Client: The target is a bacterial inosose isomerase: MVSTFDTYWVKYAGFDPLSCIEKHPYRIPILHLKDIFADPALGYPESLAEIGRGSIDFLPILQWSERYGVEYYAVEQDICPGNPLDSLAISLDNLQRLTQKCA

The starting minibinder is: QSYPYEEYVFSDKDLTPAERAFLRSLSRELAAKLGIPPELIRAPLIVRKGKDKDGNPLYTVRFILYARDDDDDDDGKPIFVYMQILIPPNQ

Predicted complex (target, then binder):
């Protein structure tokens, strides 16, 4: 059985993403990585943050992912007022730096 | 194990030449912003064709990014990158 998790929606719902995924070792082939600002006044989509600029601590999530069978990361960039490539590049650069720390 | 996003795939015959050129330029721009070789961004694909609130074409595009360091022998996890983008209607 495979599961699809999205770190933004898990945190938005009031749950801790790491705690949720840890229940499903080897059952999460794809992990959707999105970050979220901590400001409780923000809802969807204004609370969407580039990976590394929000409130989610991705390092332990990535360390778990490397150990427990996550095969792909999915990084998603919605339409935004500015150039979405700029936001996407920020997220991918931060993700790359974090994955280097998993070594 | 199945591939993660195989719901909607449009063939090259469904894209205008301008749309194909736009997708290629988009992947090159991303590679430049990341400071990586363009060949590490592969397989651009339109996974959904829709409209924004004003009726403008709004596509979801997928790229596959290989997160490599300087050593080609060290294959990191591929990253599936999904981006929403407005596509000009006559391009």
């Amino acid at each position: 059985m495979v599961s699809t998790f999205d770190t933004y929606w898990v945190k938005y719902a009031g749950f801790d993403p790491l705690s949720c995924i840890e229940k499903h070792p080897y059952r999460i082939p794809i992990l959707h990585l999105k970050d979220i600002f901590a400001d409780p006044a923000l809802g969807y989509p204004e609370s969407l943050a580039e990976i590394g600029r929000g409130s989610i601590d991705f390092l332990p999530i990535l360390q778990w992912s490397e150990r427990y069978g996550v095969e792909y990361y999915a990084v998603e960039q919605d339409i935004c007022p500015g150039n979405p490539l700029d936001s996407l590049a920020i997220s991918l650069d931060n993700l790359q730096r974090l994955t280097q720390k998993c070594a | 194990q199945s591939y993660p996003y195989e719901e909607y795939v449009f063939s090259d015959k469904d894209l205008t030449p301008a749309e194909r050129a736009f997708l290629r330029s988009l992947s090159r721009e991303l590679a430049a912003k990341l400071g990586i070789p363009p060949e590490l961004i592969r397989a651009p694909l339109i996974v959904r064709k829709g409209k924004d609130k004003d009726g403008n074409p709004l596509y979801t595009v997928r790229f596959i990014l290989y997160a490599r360091d300087d050593d080609d022998d060290d294959d990191g996890k591929p990253i599936f990158v999904y981006m929403q983008i407005l596509i000009p209607p006559n391009q």

Consultant: All structures and binding outcomes here are computed predictions, not experimental measurements.

Client: What does F80K do to the binder?

Consultant: It is predicted to bind more weakly. Like Phe80, the lysine touches target Tyr72, but its strand loses a backbone hydrogen bond to target Val75 and the binder shifts. A charged side chain may suit this aromatic neighbour poorly. The starting design remains the incumbent.

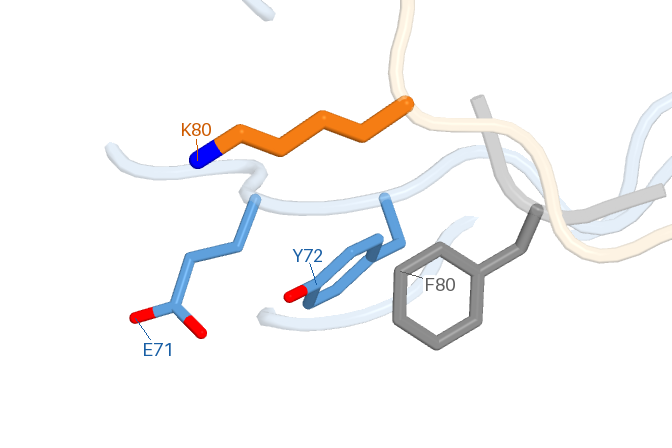
F80K near target Glu71 and Tyr72, poses overlaid, with the old side chain gray, the new orange and target residues blue. Dashes in these pictures mark polar contacts in a single prediction; the discussion ignores those that don't recur across predictions.

Client: And D69Y?

Consultant: Predicted affinity rises, and the mutation is carried forward. In a binder loop, Asp69 has no lasting partner, whereas Tyr69 rests against target Gln96. Nearby binder backbone gains hydrogen bonds to target Gln96 and Thr99, so the ring may help settle the loop against that helix.

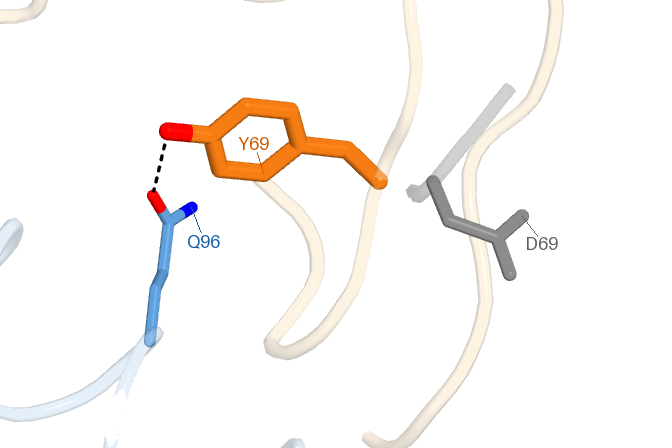
D69Y beside target Gln96.

Client: What about I79W on this incumbent?

Consultant: The modelled interface deteriorates. Binder Ile79 sits among target Tyr73, Val75 and Leu95. Tryptophan reaches target Leu92 and Gln96 but leaves Val75, and the loop's new hydrogen bonds disappear. It is probably too bulky for this hydrophobic site.

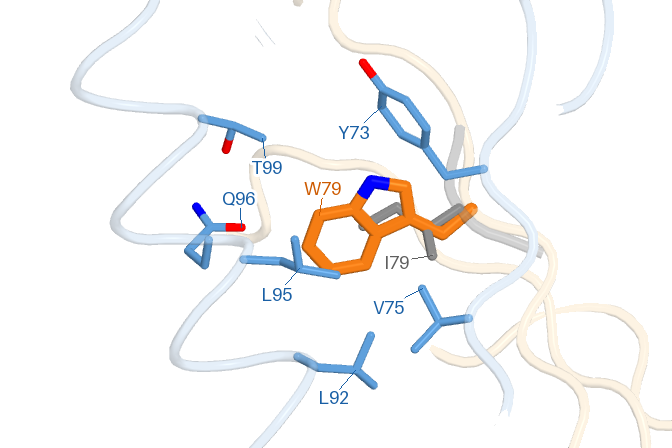
I79W among target Tyr73, Val75, Leu92, Leu95 and Gln96.

Client: How does R68W/Y69L/I79Y/Y82H fare?

Consultant: It is a far poorer predicted binder. Replacing binder Arg68 removes a salt bridge to target Glu66 and a hydrogen bond to Thr99, while binder Leu69 finds no steady partner. The two strand mutations retain their contacts, which suggests the loop is responsible, though nothing is isolated.

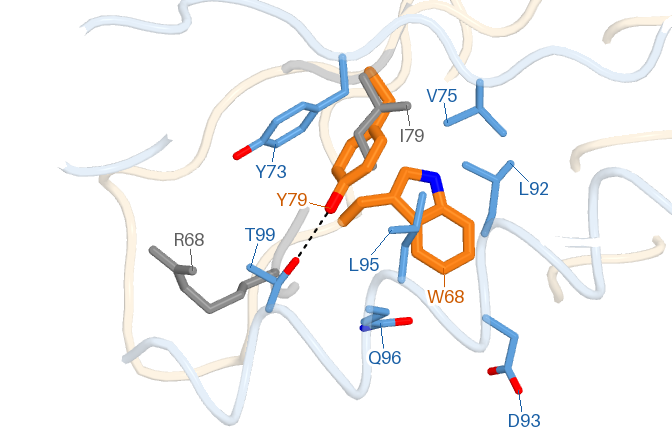
I79Y and R68W near target Tyr73, Leu92, Gln96 and Thr99.

Client: And F80V?

Consultant: It is predicted to be harmless, without displacing the incumbent. Valine preserves the contact with target Tyr72 and backbone pairing with Tyr73 and Val75. A small hydrophobic residue suited to strands apparently suffices.

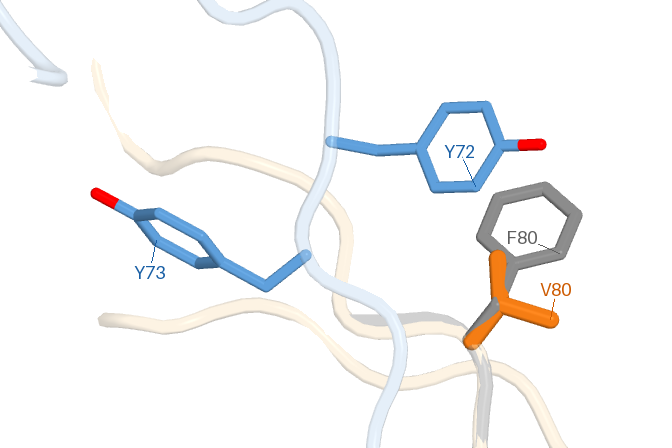
F80V beside target Tyr72 and Tyr73.

Client: What happens with E29D/L34M/P78G/Q84T?

Consultant: Predicted affinity falls sharply. On the binder's helix, the shorter Asp29 loses the hydrogen bond to target Asn83, and Met34 misses target Asp93. On its strand, Gly78 gives up target Tyr72, and Thr84 loses backbone pairing with target Gln77. Any of these could contribute.

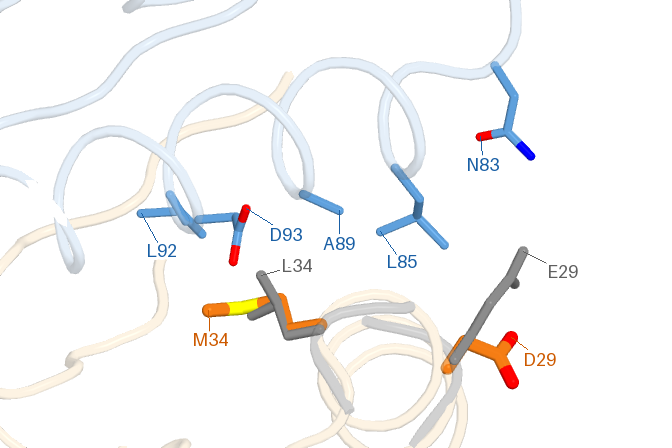
L34M and E29D near target Asn83, Leu85, Ala89 and Leu92.

Client: And P4W/R68H/K77Y/F80M?

Consultant: This variant is predicted to bind much more weakly. Binder His68 retains only target Gln100, losing arginine's salt bridge and hydrogen bond. Binder Trp4 swaps target Ile30 for Thr4, while binder Tyr77 and Met80 keep most earlier contacts. Losing the arginine is a plausible but unproven cause.

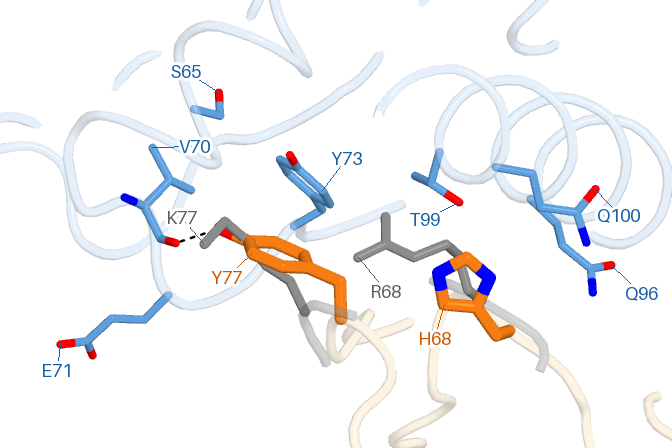
K77Y and R68H near target Val70, Tyr73, Thr99 and Gln100.

Client: What of P4Y/S27T/F80V/Y82R?

Consultant: Predicted binding is about the same, so the incumbent stays. Binder Tyr4 loses target Ile30, binder Arg82 loses target Glu76, and position 27 remains outside the interface. The strand's backbone pairing survives, which may matter more.

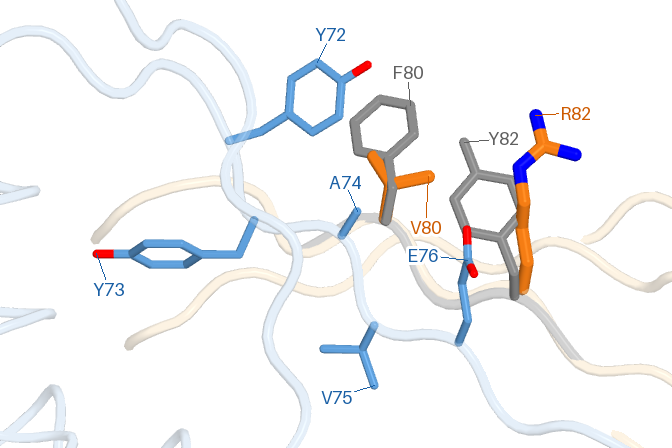
F80V and Y82R along target Tyr72 through Glu76.

Client: How about L30H/A67M/P78G/F80H?

Consultant: The modelled interface deteriorates severely, and the binder cannot be placed reliably, so its new contacts are unknown. In the incumbent, binder Leu30 lies against target Leu85, Ala89 and Leu92. Polar histidine may suit that greasy surface badly, but the other mutations also alter contacting residues.

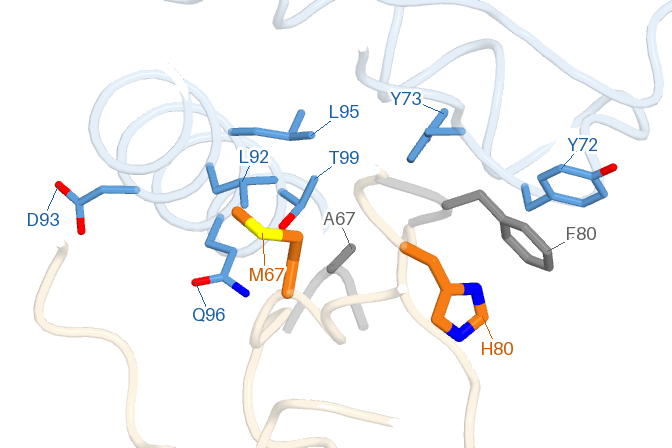
F80H and A67M laid onto the earlier pose, near target Tyr72, Tyr73, Gln96 and Thr99.

Client: And P4Y/Y5N/D70G/D75R?

Consultant: It is a better predicted binder and becomes the incumbent. None of the new residues touches the target steadily, so direct contacts don't explain the gain. Elsewhere, binder Gln84 gains contact with target Asp78 and a hydrogen bond to the backbone of target Ile79. Reducing the acidic binder loop's charge might help, but no single mutation can be credited.

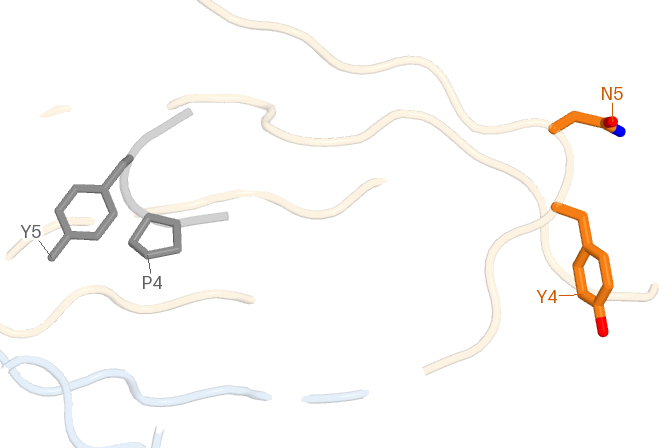
P4Y and Y5N, poses overlaid, with no target residue close enough to draw.

Client: What does I79R do?

Consultant: It is predicted to be very harmful. Arginine abandons target Val75 and Leu95 and instead hydrogen-bonds to the backbone of target Ser65, Glu66 and Val70. Its charge probably favors polar partners over the hydrophobic site that isoleucine fills.

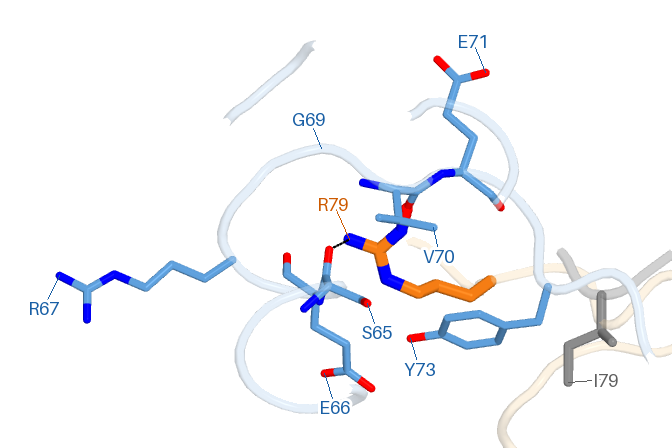
I79R near target Ser65, Glu66, Val70 and Tyr73, poses overlaid.

Client: And K33I/F80M/M83S/L86Y?

Consultant: Predicted affinity falls. Binder Ile33 cannot form lysine's salt bridge to target Asp86. Where binder Met83 spans target Gln77, Pro84, Leu85 and Leu88, the small serine reaches only Leu88. Binder Tyr86 loses target Ile79, and strand pairing frays, so the cost may be shared.

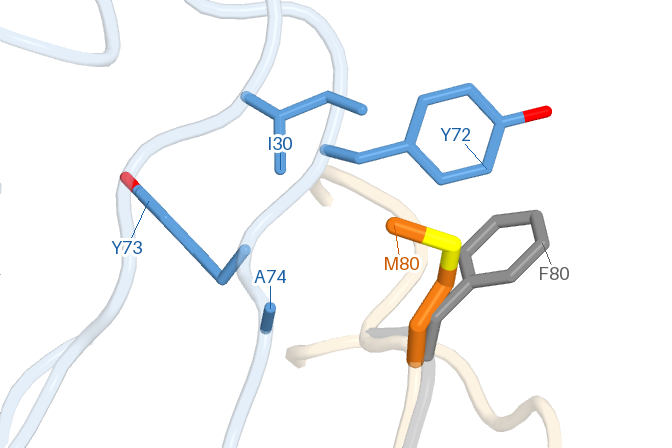
F80M near target Ile30, Tyr72, Tyr73 and Ala74.

Client: What about Y82R alone?

Consultant: It is predicted to bind more weakly. Arginine keeps tyrosine's backbone pairing and adds a salt bridge to target Glu76, but binder Gln84 loses its hydrogen bond to target Ile79. The earlier incumbent lacks that bond, which might explain why it tolerates the combination containing Y82R.

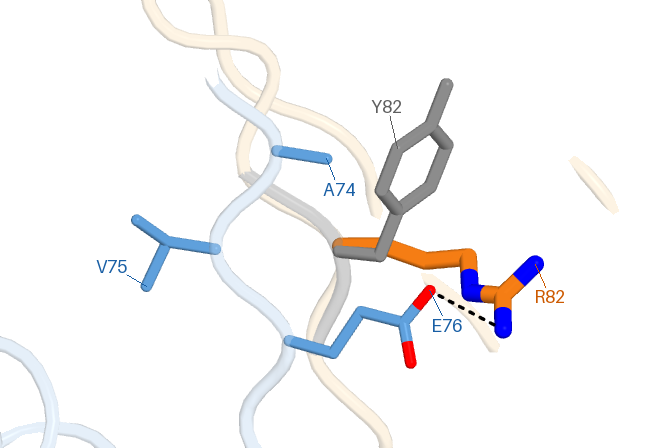
Y82R beside target Ala74, Val75 and Glu76.

Client: And R68E?

Consultant: This is a poorer predicted binder. Glutamate loses the salt bridge to target Glu66 and the hydrogen bond to Thr99, merely grazing Thr99 and Ala103. Although binder Lys77 picks up the bridge, position 68 appears to prefer a long, positive side chain.

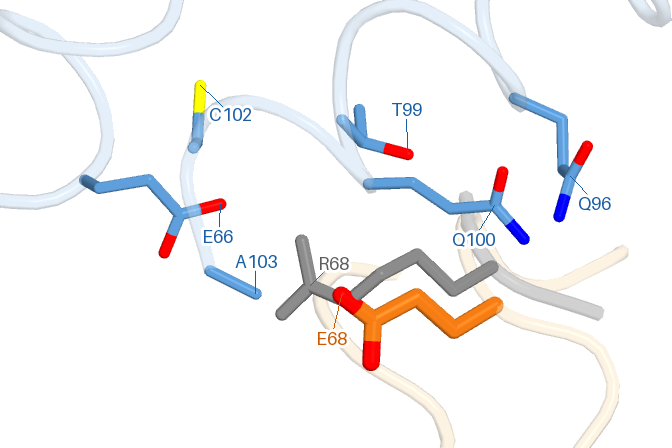
R68E near target Glu66, Thr99, Gln100 and Ala103.

Client: How does Y69F/F80Y/Q84N/L86F compare?

Consultant: The modelled interface holds level, and the incumbent stays. Binder Phe69, Tyr80 and Phe86 still meet target Gln96, Tyr72 and Ile79, respectively. Binder Asn84 keeps its backbone pairing and hydrogen-bonds to target Asp78. Similar chemistry seems to do similar work.

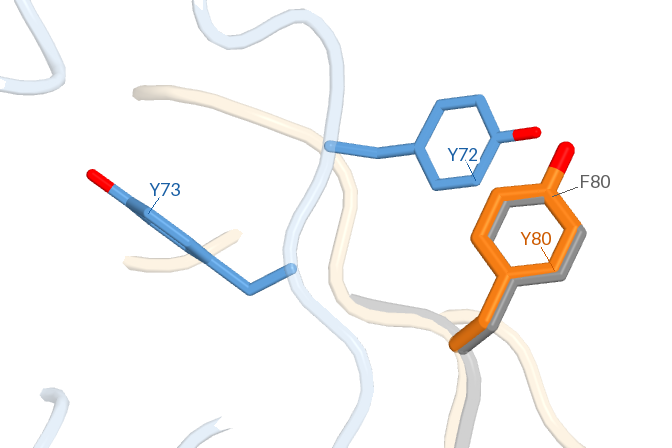
F80Y beside target Tyr72 and Tyr73.

Client: And Y69D/R75D/V81P/Y82L?

Consultant: Predicted affinity falls steeply. The binder shifts, with Pro81 leaving valine's partners, target Leu88 and Leu92. Binder Leu82 loses pairing with target Gln77, and binder Asp69 loses target Gln96. Proline probably distorts the strand, though the two loop reversions may also count.

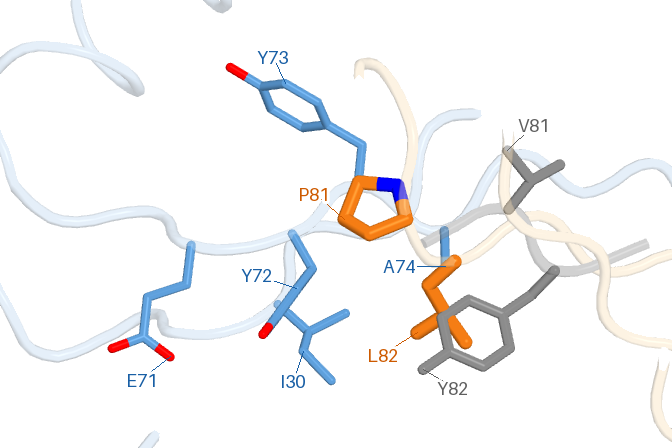
Y82L and V81P near target Tyr72, Tyr73 and Ala74, poses overlaid.

Client: What about L65H/I79V/F80W/Q84E?

Consultant: The combination is predicted to be harmful. Binder His65 loses target Leu92, and the smaller Val79 retains only target Tyr73. Binder Trp80 loses pairing with target Val75, while binder Glu84 approaches the like-charged target Glu76. Thinner hydrophobic contact and repulsion could both contribute.

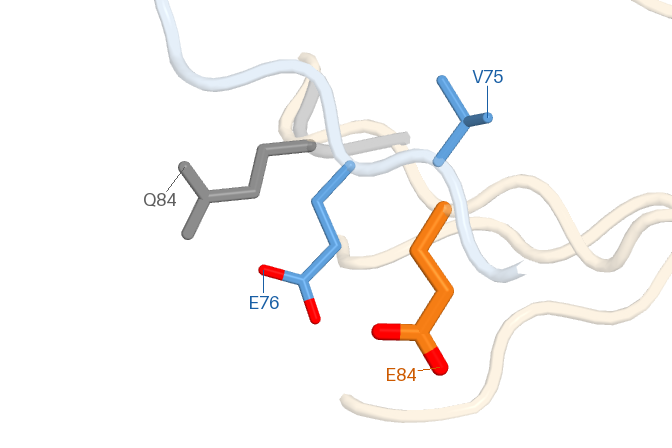
Q84E near target Val75 and Glu76, poses overlaid.

Client: And K33P/L34I/F80W/L86A?

Consultant: It is a much poorer predicted binder, with no dependable placement from which to read contacts. Proline removes the lysine that pairs with target Asp86 and may break the binder's helix, but its effect cannot be separated from the others.

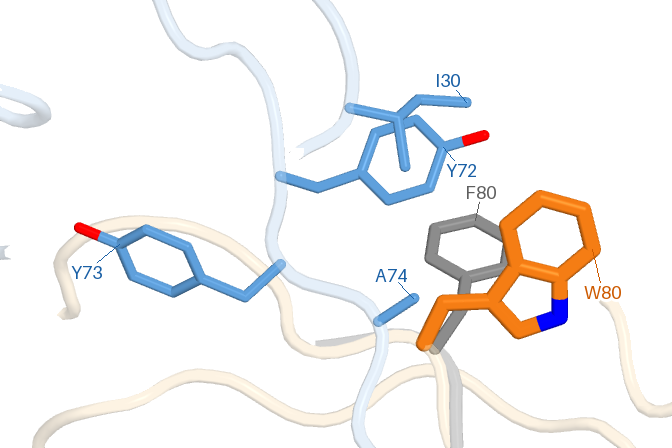
F80W with target Ile30, Tyr72, Tyr73 and Ala74.

Client: Which design is best overall?

Consultant: The incumbent, carrying P4Y/Y5N/D69Y/D70G/D75R, has a confidently modelled interface and is predicted to bind far more tightly than the start: QSYYNEEYVFSDKDLTPAERAFLRSLSRELAAKLGIPPELIRAPLIVRKGKDKDGNPLYTVRFILYARYGDDDDRGKPIFVYMQILIPPNQ

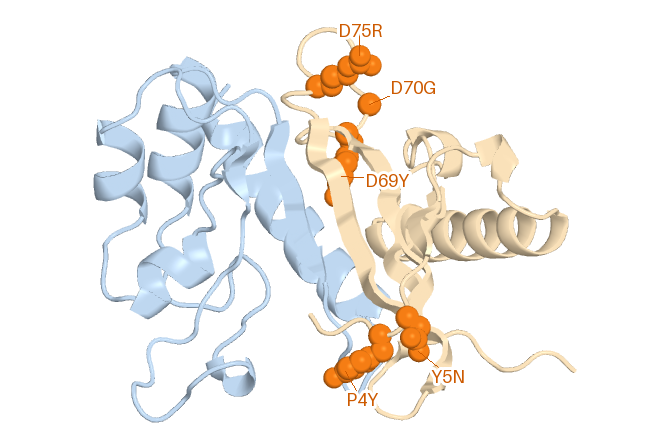
The final complex, with the target pale blue, the binder pale orange and side chains changed from the start as orange spheres.

Client: What does this target want from a binder?

Consultant: The predictions favor a binder strand, positions 78 to 84, whose backbone pairs with target Tyr73, Val75 and Gln77. Binder Ile79 fits better than tryptophan or arginine, while position 80 accepts phenylalanine, valine or tyrosine. Hydrophobic binder Leu30, Leu34, Leu65, Val81 and Met83 cover the target helix around Leu85, Leu88 and Leu92.

At the edges, they favor positive binder Lys33 and Arg68 opposite target Asp86 and Glu66, an aromatic ring at 69 against target Gln96, tyrosine at 82 and an amide at 84. A less acidic loop may also help. They argue against positive charge at 79 or 80, negative charge at 68 and, less certainly, proline inside the helix or paired strand. An added salt bridge alone does not guarantee tighter predicted binding.